Target, an IclR family transcriptional regulator from Rhodospirillales: MPNPVKQADAAAEPKARRREADGAAAVDRALQALLAFREGDRGLTLGELSRRTGLYKSTLLRLLASLEKQRFVLRRADGSYGLGPTLFRLGSLYERSLDLRGVVEPALRALVAETGESASLYVRERDRRLCLMRIDSRQNVRDHIVPGALLPTDRGAAGRVLLRYEAGPGADRGRALVVTSIGERDPELAAVAAPLFDREGRLLGALCVAGTATRFADADLMARARAAILAGARAVTGILGGPAELFDA

Starting design, a 71-residue minibinder: MSAEKRFLKSMLKAILDNIDEIYINEKFVNYFYEKGIISEDIKENYKDKKSKEKMKKSFKKYYDKLEKELK

In silico complex, binder last:
């Protein structure tokens, strides 16, 4: 008897592997090459790209040629590869498509005005938090996070907000929605954060104010920052059509 | 309550100071319309330059109201 279980086993195993390998390998590798660039890089040699990606140089040369045709990468005068202007154009299109700038930017600016500290919007990106928007304070000594930065979710006020409210607000209301972190990510830094909820009541992200632990040791500044972040989260959630009343306690 | 009014005042200041650079969309105008800060005419026509000037005046008026209330 031909084994129906044997056919089902074979089909299931190849299907499972095919699902895991779903997509085009050459595209995955080209994207891997782009994602190998890190903050602070000016240009990467073929050898550096090979080391970071684990791809053979011959494979990289073909991928980079395709990327260069569309200006995702450019050859620098020294022969190294840099990121190209197509990425800026696509990033700008992505930012505008989120339809968040008109909603969140005024709130971030208000947070900086109320606290004197830098304000950011973080969103969950897989197991990390992505700084999607930021308004820097005028303070000379401050944390130096830029939009596009990826940070861990397991440390800091914004990370804890993203984890705590992943499934929604739960029972927390009002001031209970505000998370404070002192020295958790860096002993010299402090932050307060609160969740933003969308129209469906789902977590959109974390609104955050951050500065030095020394300045946040001032109880008046800490109280203003906690009150401002709560008011900001309420306002942004309200603009998004979400349940702003959660912030009223 | 005064923290919420203070925040709204600061947010309106930020809007006024950056109005030509802020991306204004339907969610933005709906929120301020529902709050009674801008008129329905401004909400319906927010893409027009004329309506943008009316919006600035409305935001300034409400900012000034909040400034008086917080003194």
């Amino acid at each position: 008897m031909p084994n129906p279980v044997k056919q089902a086993d074979a089909a299931a195993e190849p299907k499972a592997r095919r699902r895991e390998a779903d997509g085009a390998a050459a595209v995955d590798r080209a994207l891997q090459a782009l994602l190998a660039f890190r903050e602070g890089d000016r240009g990467l040699t073929l050898g550096e790209l090979s080391r970071r990606t684990g791809l053979y140089k011959s494979t990289l040369l073909r991928l980079l040629a395709s990327l260069e045709k569309q200006r995702f990468v450019l050859r620098r005068a020294d022969g190294s590869y840099g990121l190209g202007p197509t990425l800026f154009r696509l990033g700008s299109l992505y930012e505008r498509s989120l339809d968040l700038r008109g909603v969140v930017e005024p709130a971030l600016r208000a947070l900086v005005a109320e606290t004197g500290e830098s304000a950011s919007l973080y969103v969950r990106e897989r197991d990390r938090r992505l700084c999607l928007m930021r308004i820097d304070s005028r303070q000379n000594v401050r944390d130096h996070i830029v939009p596009g930065a990826l940070l861990p979710t397991d440390r800091g006020a914004a990370g804890r907000v993203l984890l705590r409210y992943e499934a929604g607000p739960g029972a927390d209301r009002g001031r209970a929605l505000v998370v404070t972190s002192i020295g958790e990510r860096d002993p010299e830094l402090a932050a307060v954060a609160a969740p933003l909820f969308d129209r469906e009541g789902r977590l959109l992200g974390a609104l955050c104010v951050a500065g030095t632990a020394t300045r946040f040791a001032d109880a008046d500044l800490m109280a203003r920052a906690r009150a401002a972040i709560l008011a900001g989260a309420r306002a942004v959630t309200g603009i998004l059509g979400g349940p702003a009343e959660l912030f009223d306690a | 309550m005064s923290a919420e009014k203070r925040f709204l005042k600061s947010m309106l200041k930020a809007i006024l100071d950056n109005i030509d650079e802020i991306y204004i969309n339907e969610k933005f105008v709906n929120y301020f319309y529902e709050k009674g800060i801008i008129s329905e005419d401004i909400k319906e026509n927010y893409k027009d330059k004329k309506s943008k000037e009316k919006m600035k005046k409305s935001f300034k008026k409400y900012y000034d109201k909040l400034e008086k209330e917080l003194k």

The site is largely helical. One target stretch runs from Asp99 to Glu114, and another from Ala227 to Leu240. Together they present alanines, glycines and other nonpolar residues, interspersed with charged side chains. The binder meets them with its first two helices and the connecting loop. Residues numbered up to 71 below are the binder's, and all higher numbers are the target's.

All structures and outcomes here are computed predictions for the interface, and none is measured. The starting design serves as the current lead until a mutant displaces it.

## Mutant 1: A14V and N25F

Ala14, in the binder's first helix, rests against target Arg109, while Asn25 in the loop hydrogen-bonds to Asp99. The mutant comes out far behind in the prediction. Val14 adds contact with Pro106, but Phe25 trades the hydrogen bond for contact with Val103. Binder Met11, Asn18 and Phe28 lose touch with Ala107, Arg109 and Gly102, respectively, suggesting that the added bulk disturbs the fit.

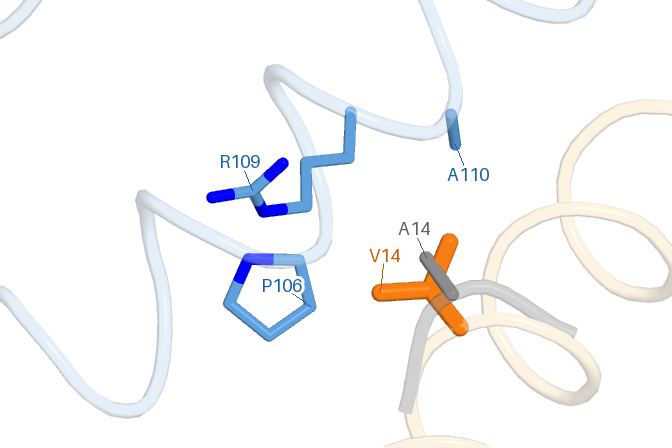
A14V beside target Pro106, Arg109 and Ala110, with the old side chain gray, the new one orange and target residues blue. These views use one predicted model apiece and draw its polar contacts as dashes; the discussion ignores those that don't recur across predictions.

## Mutant 2: A3S and Y23W

Ala3 only grazes target Ala227 and Ala231. Tyr23 lies against Arg101 and shares a backbone hydrogen bond with Gly102. These mutations are predicted to be harmless but bring no gain. Ser3 stays peripheral, while Trp23 touches Arg96 and Arg101 without the backbone bond, so the new contact may offset the lost one.

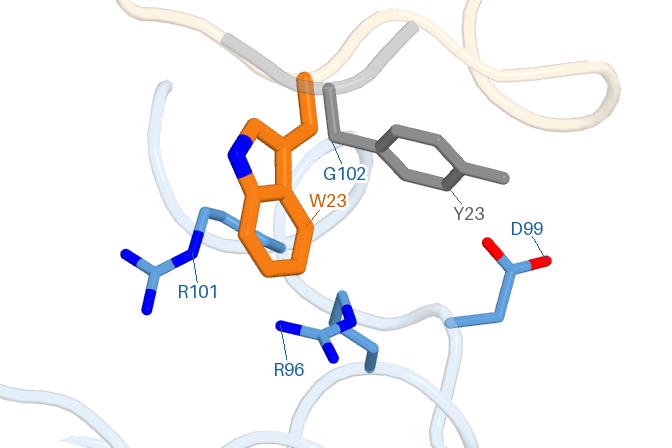
Y23W with target Arg96, Asp99, Arg101 and Gly102.

## Mutant 3: F7Y and E21K

Phe7 sits in a nonpolar patch formed by target Ala107, Ala110, Leu111, Ala231, Gly232 and Ala235, whereas Glu21 has no consistent partner. The prediction puts the mutant about level with the current lead. Tyr7 keeps most of the patch, giving up Ala235 and hydrogen-bonding to the Ala107 backbone, and Lys21 finds no partner either. Retaining a six-membered aromatic ring probably preserves the fit.

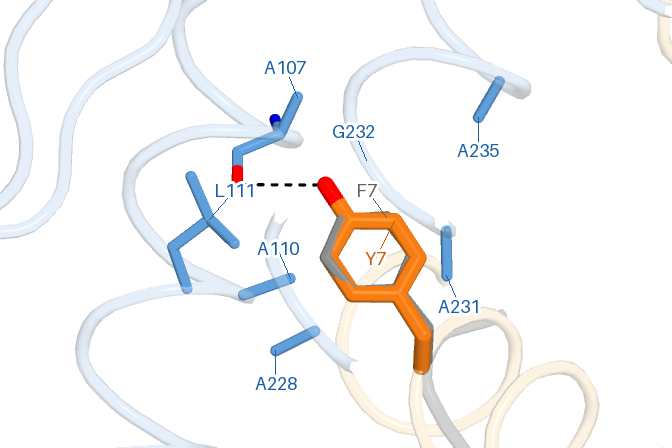
F7Y among target Ala107, Ala110, Leu111, Ala231, Gly232 and Ala235.

## Mutant 4: F7W and M11W

Phe7 occupies the nonpolar patch, and Met11, one turn along, touches target Pro106 and Ala107. Changing both is predicted to be very harmful. Trp7 reaches Glu114 and Ala228 but leaves Leu111, and Trp11 contacts Pro106, Ala235 and Ile239. Binder Ser10, Asn18 and Phe28 lose packing contacts, as might happen if two neighbouring indoles are too bulky for the helix to seat well.

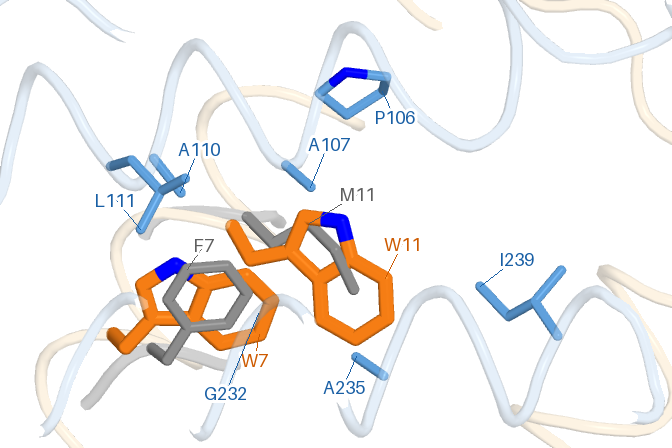
F7W and M11W with target Pro106, Ala107, Leu111, Ala235 and Ile239.

## Mutant 5: A14S and N25D

Ala14 contacts target Arg109, and Asn25 hydrogen-bonds to Asp99. This mutant comes out behind in the prediction. Ser14 still touches Arg109, but Asp25 loses the hydrogen bond and places a negative charge beside Asp99. Repulsion is a plausible cause, although a cost from the serine cannot be excluded.

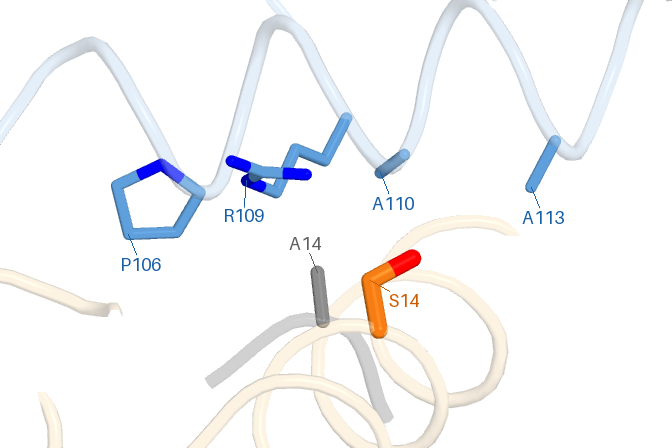
A14S near target Pro106, Arg109, Ala110 and Ala113.

## Mutant 6: A14D and N18E

Ala14 and Asn18, on successive helical turns, both lie against target Arg109. The acidic pair falls far behind in the prediction, and the binder cannot be placed reliably. No contacts are therefore available to explain the result. Acids might seem suited to an arginine, but a carboxylate at position 14 could be costly to bury so near Pro106.

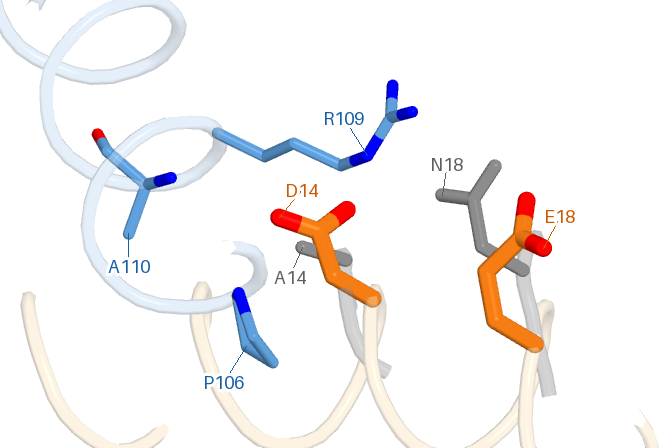
A14D and N18E with target Pro106, Arg109 and Ala110.

## Mutant 7: E4Y and F28Y

Glu4 lies near the like-charged target Asp248, and Phe28, in the second helix, touches Gly102. The predicted outcome is essentially unchanged. Tyr4 lies along Ala231, Arg234 and Ala235 and hydrogen-bonds to Arg234. Tyr28 contacts Gly102, Val103, Pro106 and Ile239 and bonds to the Val103 backbone. The contacts do not explain why this richer interface brings no advantage.

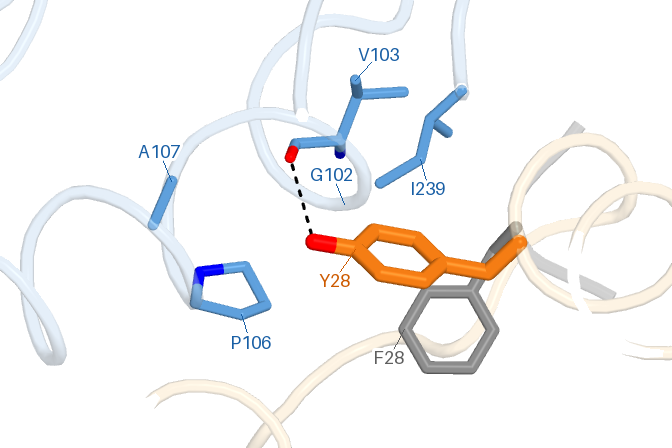
F28Y with target Gly102, Val103, Pro106 and Ile239.

## Mutant 8: M11Y and Y23P

Met11 rests on target Pro106 and Ala107, while Tyr23 touches Arg101 and makes its backbone bond with Gly102. The mutant comes out ahead in the prediction and becomes the current lead, carrying both mutations forward.

Tyr11 keeps the methionine's contacts, reaches Ile239 and hydrogen-bonds to the Val103 backbone. Pro23 loses the backbone bond but sits against Arg101 and Gly102. Nearby, the Glu21 backbone now bonds to Arg101, Ile22 meets Gly102 and Ala14 meets Pro106, although Phe28 draws away from Gly102. The tyrosine plausibly bridges the two target stretches while proline steadies the loop, but their contributions cannot be separated.

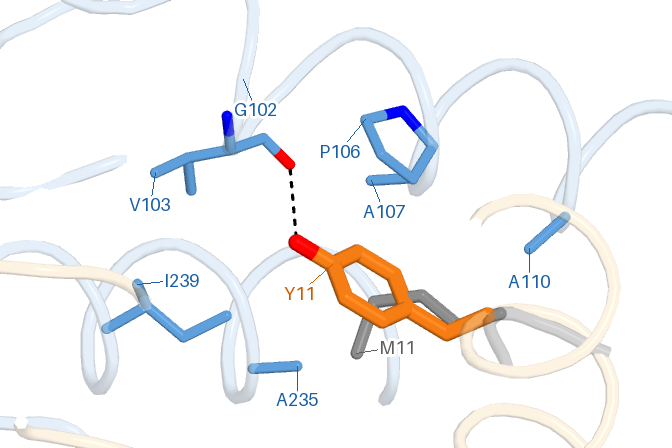
M11Y with target Val103, Pro106, Ala107 and Ile239.

## Mutant 9: R6F and F7L

In the current lead, Arg6 sits near the like-charged target Arg224, and Phe7 still fills the nonpolar patch. The mutations are predicted to be severely harmful, leaving no dependable binding pose. Leucine may cover the patch less well than an aromatic ring, but there are no contacts to confirm this, and Phe6 could share responsibility.

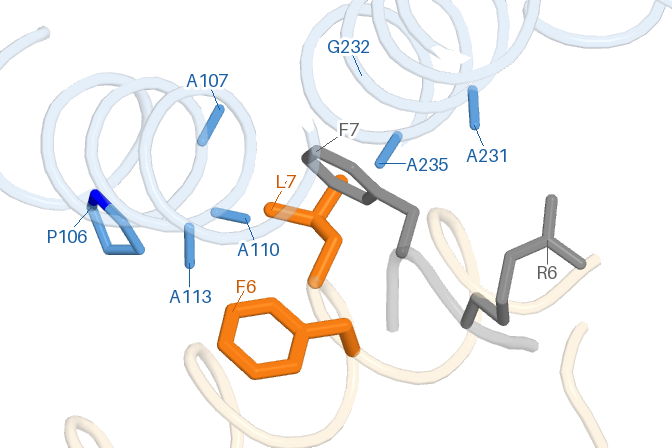
F7L and R6F with target Ala107, Ala110, Ala113, Ala231 and Ala235.

## Mutant 10: E4L and I22F

Glu4 now forms a salt bridge with target Arg234 while remaining near Asp248. Ile22, in the loop, contacts Gly102 and Pro106. The prediction places this mutant behind the current lead. Leu4 touches Ala231 and Arg234 without the salt bridge. Phe22 adds contact with Glu105, but the bond between binder Glu21 and Arg101 disappears, hinting that the larger ring displaces the loop.

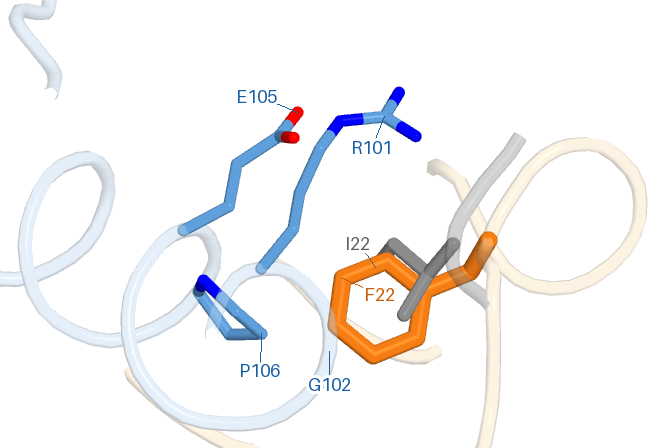
I22F with target Arg101, Gly102, Glu105 and Pro106.

## Mutant 11: F28I and K52R

Phe28 only brushes target Gly102 and Ile239, and Lys52, in the fourth helix, makes no lasting contact. Together the mutations are predicted to be helpful, and both pass into the new current lead. Ile28 settles against Gly102 and Val103, and binder Lys27 gains a salt bridge with Asp99. Arg52 has no steady partner, so closer seating of the second helix is the likelier explanation, though neither mutation is tested alone.

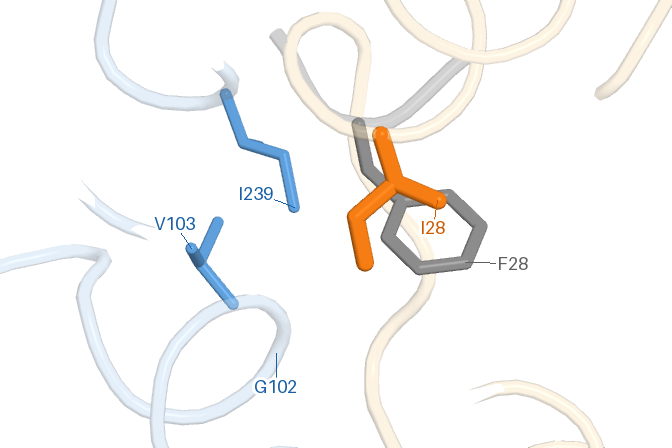
F28I with target Gly102, Val103 and Ile239.

## Mutant 12: I19F and K27N

Ile19 has no regular contact with the target, whereas Lys27 pairs with Asp99 and touches Leu240. The mutant is predicted to be neutral. Phe19 likewise stays out of the interface, and Asn27 exchanges the lysine's partners for Ile239. The salt bridge thus appears dispensable, perhaps because water weakens charge pairs at the edge of a site.

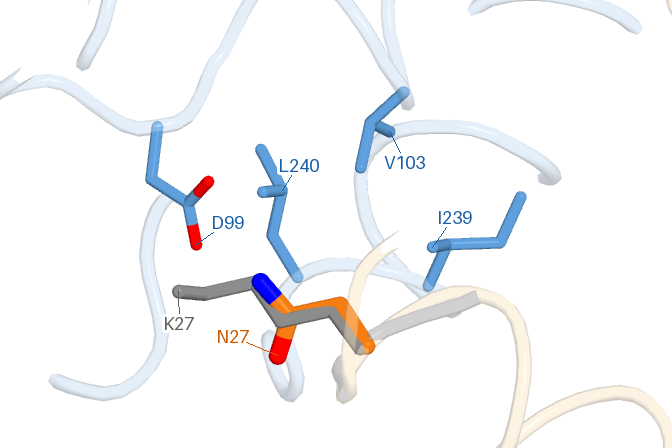
K27N with target Asp99, Val103, Ile239 and Leu240.

## Mutant 13: A3V and E4M

Ala3 skims target Ala227 and Ala231, and Glu4 pairs with Arg234. Little changes in the predicted outcome. Val3 touches Ala227, and Met4 lies against Ala231 and Arg234. Nonpolar contact and the removal of a charge near Asp248 may balance the lost salt bridge. This tolerance also points toward I22F as the liability in mutant 10, without proving it.

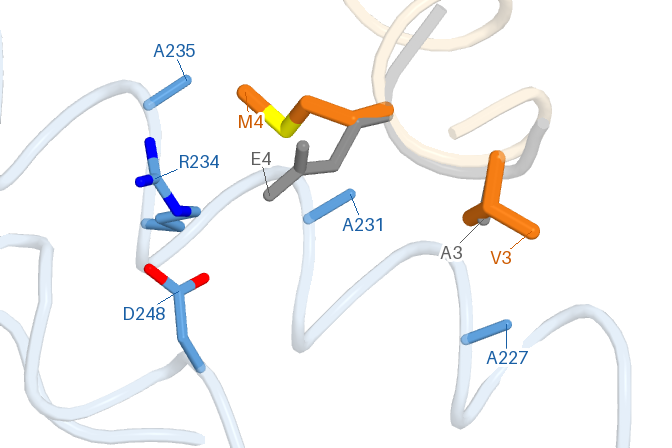
E4M and A3V with target Ala227, Ala231, Arg234 and Asp248.

## Mutant 14: F7E and K27R

Phe7 covers the nonpolar patch, and Lys27 contacts target Asp99 and Leu240. The mutant comes out well behind in the prediction, a large setback. Glu7 forms a salt bridge with Arg234 and retains only Ala231 from the patch, while binder Ser10 loses its packing against Ala110 and Glu114. Arg27 keeps the lysine's partners and adds Val103, but approaches the like-charged Arg199. New polar bonds from Asn18 and Glu21 to Arg109 apparently cannot compensate for vacating the patch.

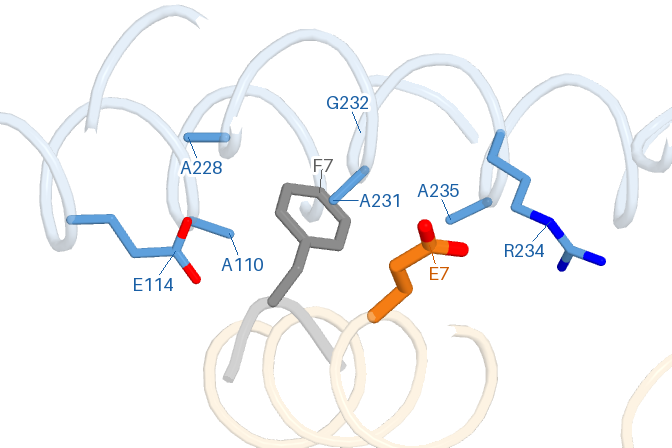
F7E with target Ala110, Ala231, Gly232, Arg234 and Ala235.

## Mutant 15: Y11E and N18M

Tyr11 bonds to the target's Val103 backbone and touches Pro106, Ala107 and Ile239, while Asn18 rests on Arg109. Replacing both is predicted to be highly harmful, and the binder's position becomes uncertain. Glutamate would put a charge on a nonpolar surface and remove the bridging ring, which is a likely reason, although the effect of Met18 is unresolved.

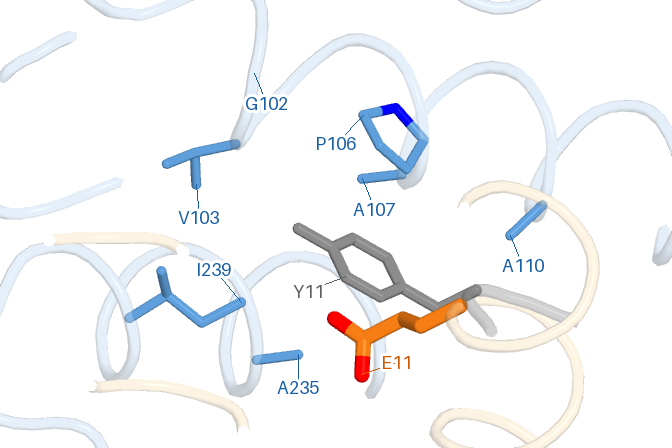
Y11E, laid onto the earlier design's pose, with target Val103, Pro106, Ala107 and Ile239.

## Mutant 16: P23S and Y31Q

Pro23 lies against target Arg101 and Gly102, and Tyr31, in the second helix, against Gly238 and Ile239. In the prediction, this mutant trails the current lead. Ser23 makes only glancing contact with Gly102, which Ile22 also leaves. Gln31 keeps Ile239 but loses Gly238, and binder Lys35 comes near the like-charged Arg234. Losing both rings probably loosens the packing of the loop and second helix.

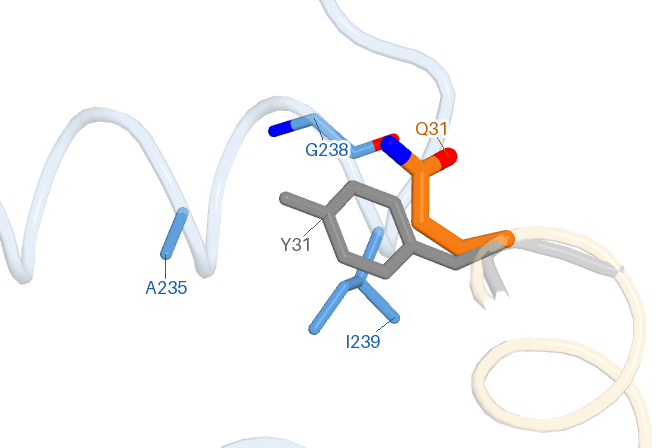
Y31Q with target Ala235, Gly238 and Ile239.

## The resulting design

The best design overall is mutant 11, which carries M11Y, Y23P, F28I and K52R. It comes out far ahead of the starting design in the prediction, with a confidently modelled interface.

Its sequence is: MSAEKRFLKSYLKAILDNIDEIPINEKIVNYFYEKGIISEDIKENYKDKKSREKMKKSFKKYYDKLEKELK

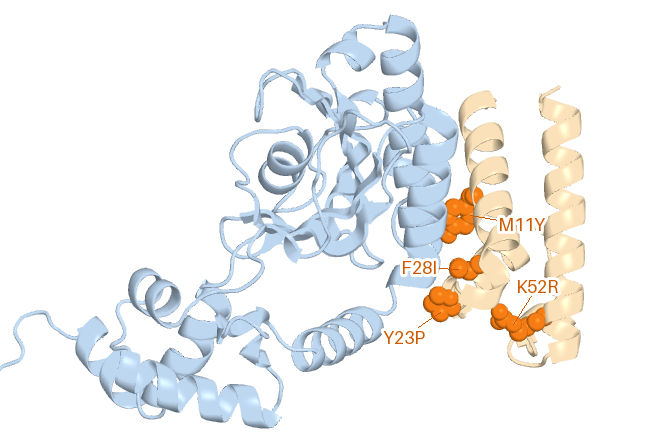
The whole final complex, with the target pale blue, the binder pale orange and side chains that differ from the start shown as orange spheres.

Because the mutations come in pairs, preferences at single positions are inferences. The predictions favor an interface built on two aromatic residues in the binder's first helix. Position 7 takes phenylalanine or tyrosine over the target patch around Ala107, Leu111 and Gly232. Position 11 suits a tyrosine that spans Pro106 to Ile239 and bonds to the Val103 backbone.

Around this core, the favored design keeps Ala14 and Asn18 against target Arg109, with Ser10 hydrogen-bonded to Glu114. It places compact nonpolar side chains, Ile22, Pro23 and Ile28, around Gly102, and Tyr31 over Gly238 and Ile239. Binder positions 3, 4, 19 and 27 appear more permissive, and the salt bridges from 4 and 27 seem optional.

The predictions disfavor acids at binder positions 7, 11 and 14, paired tryptophans at 7 and 11, and probably leucine at 7 and phenylalanine at 22. Every mutant that replaces Ala14 or Asn25 falls behind, and an acid beside target Asp99 looks especially unsuitable. Overall, they favor side chains that fit the target's nonpolar surface closely over added bulk or extra charge pairs.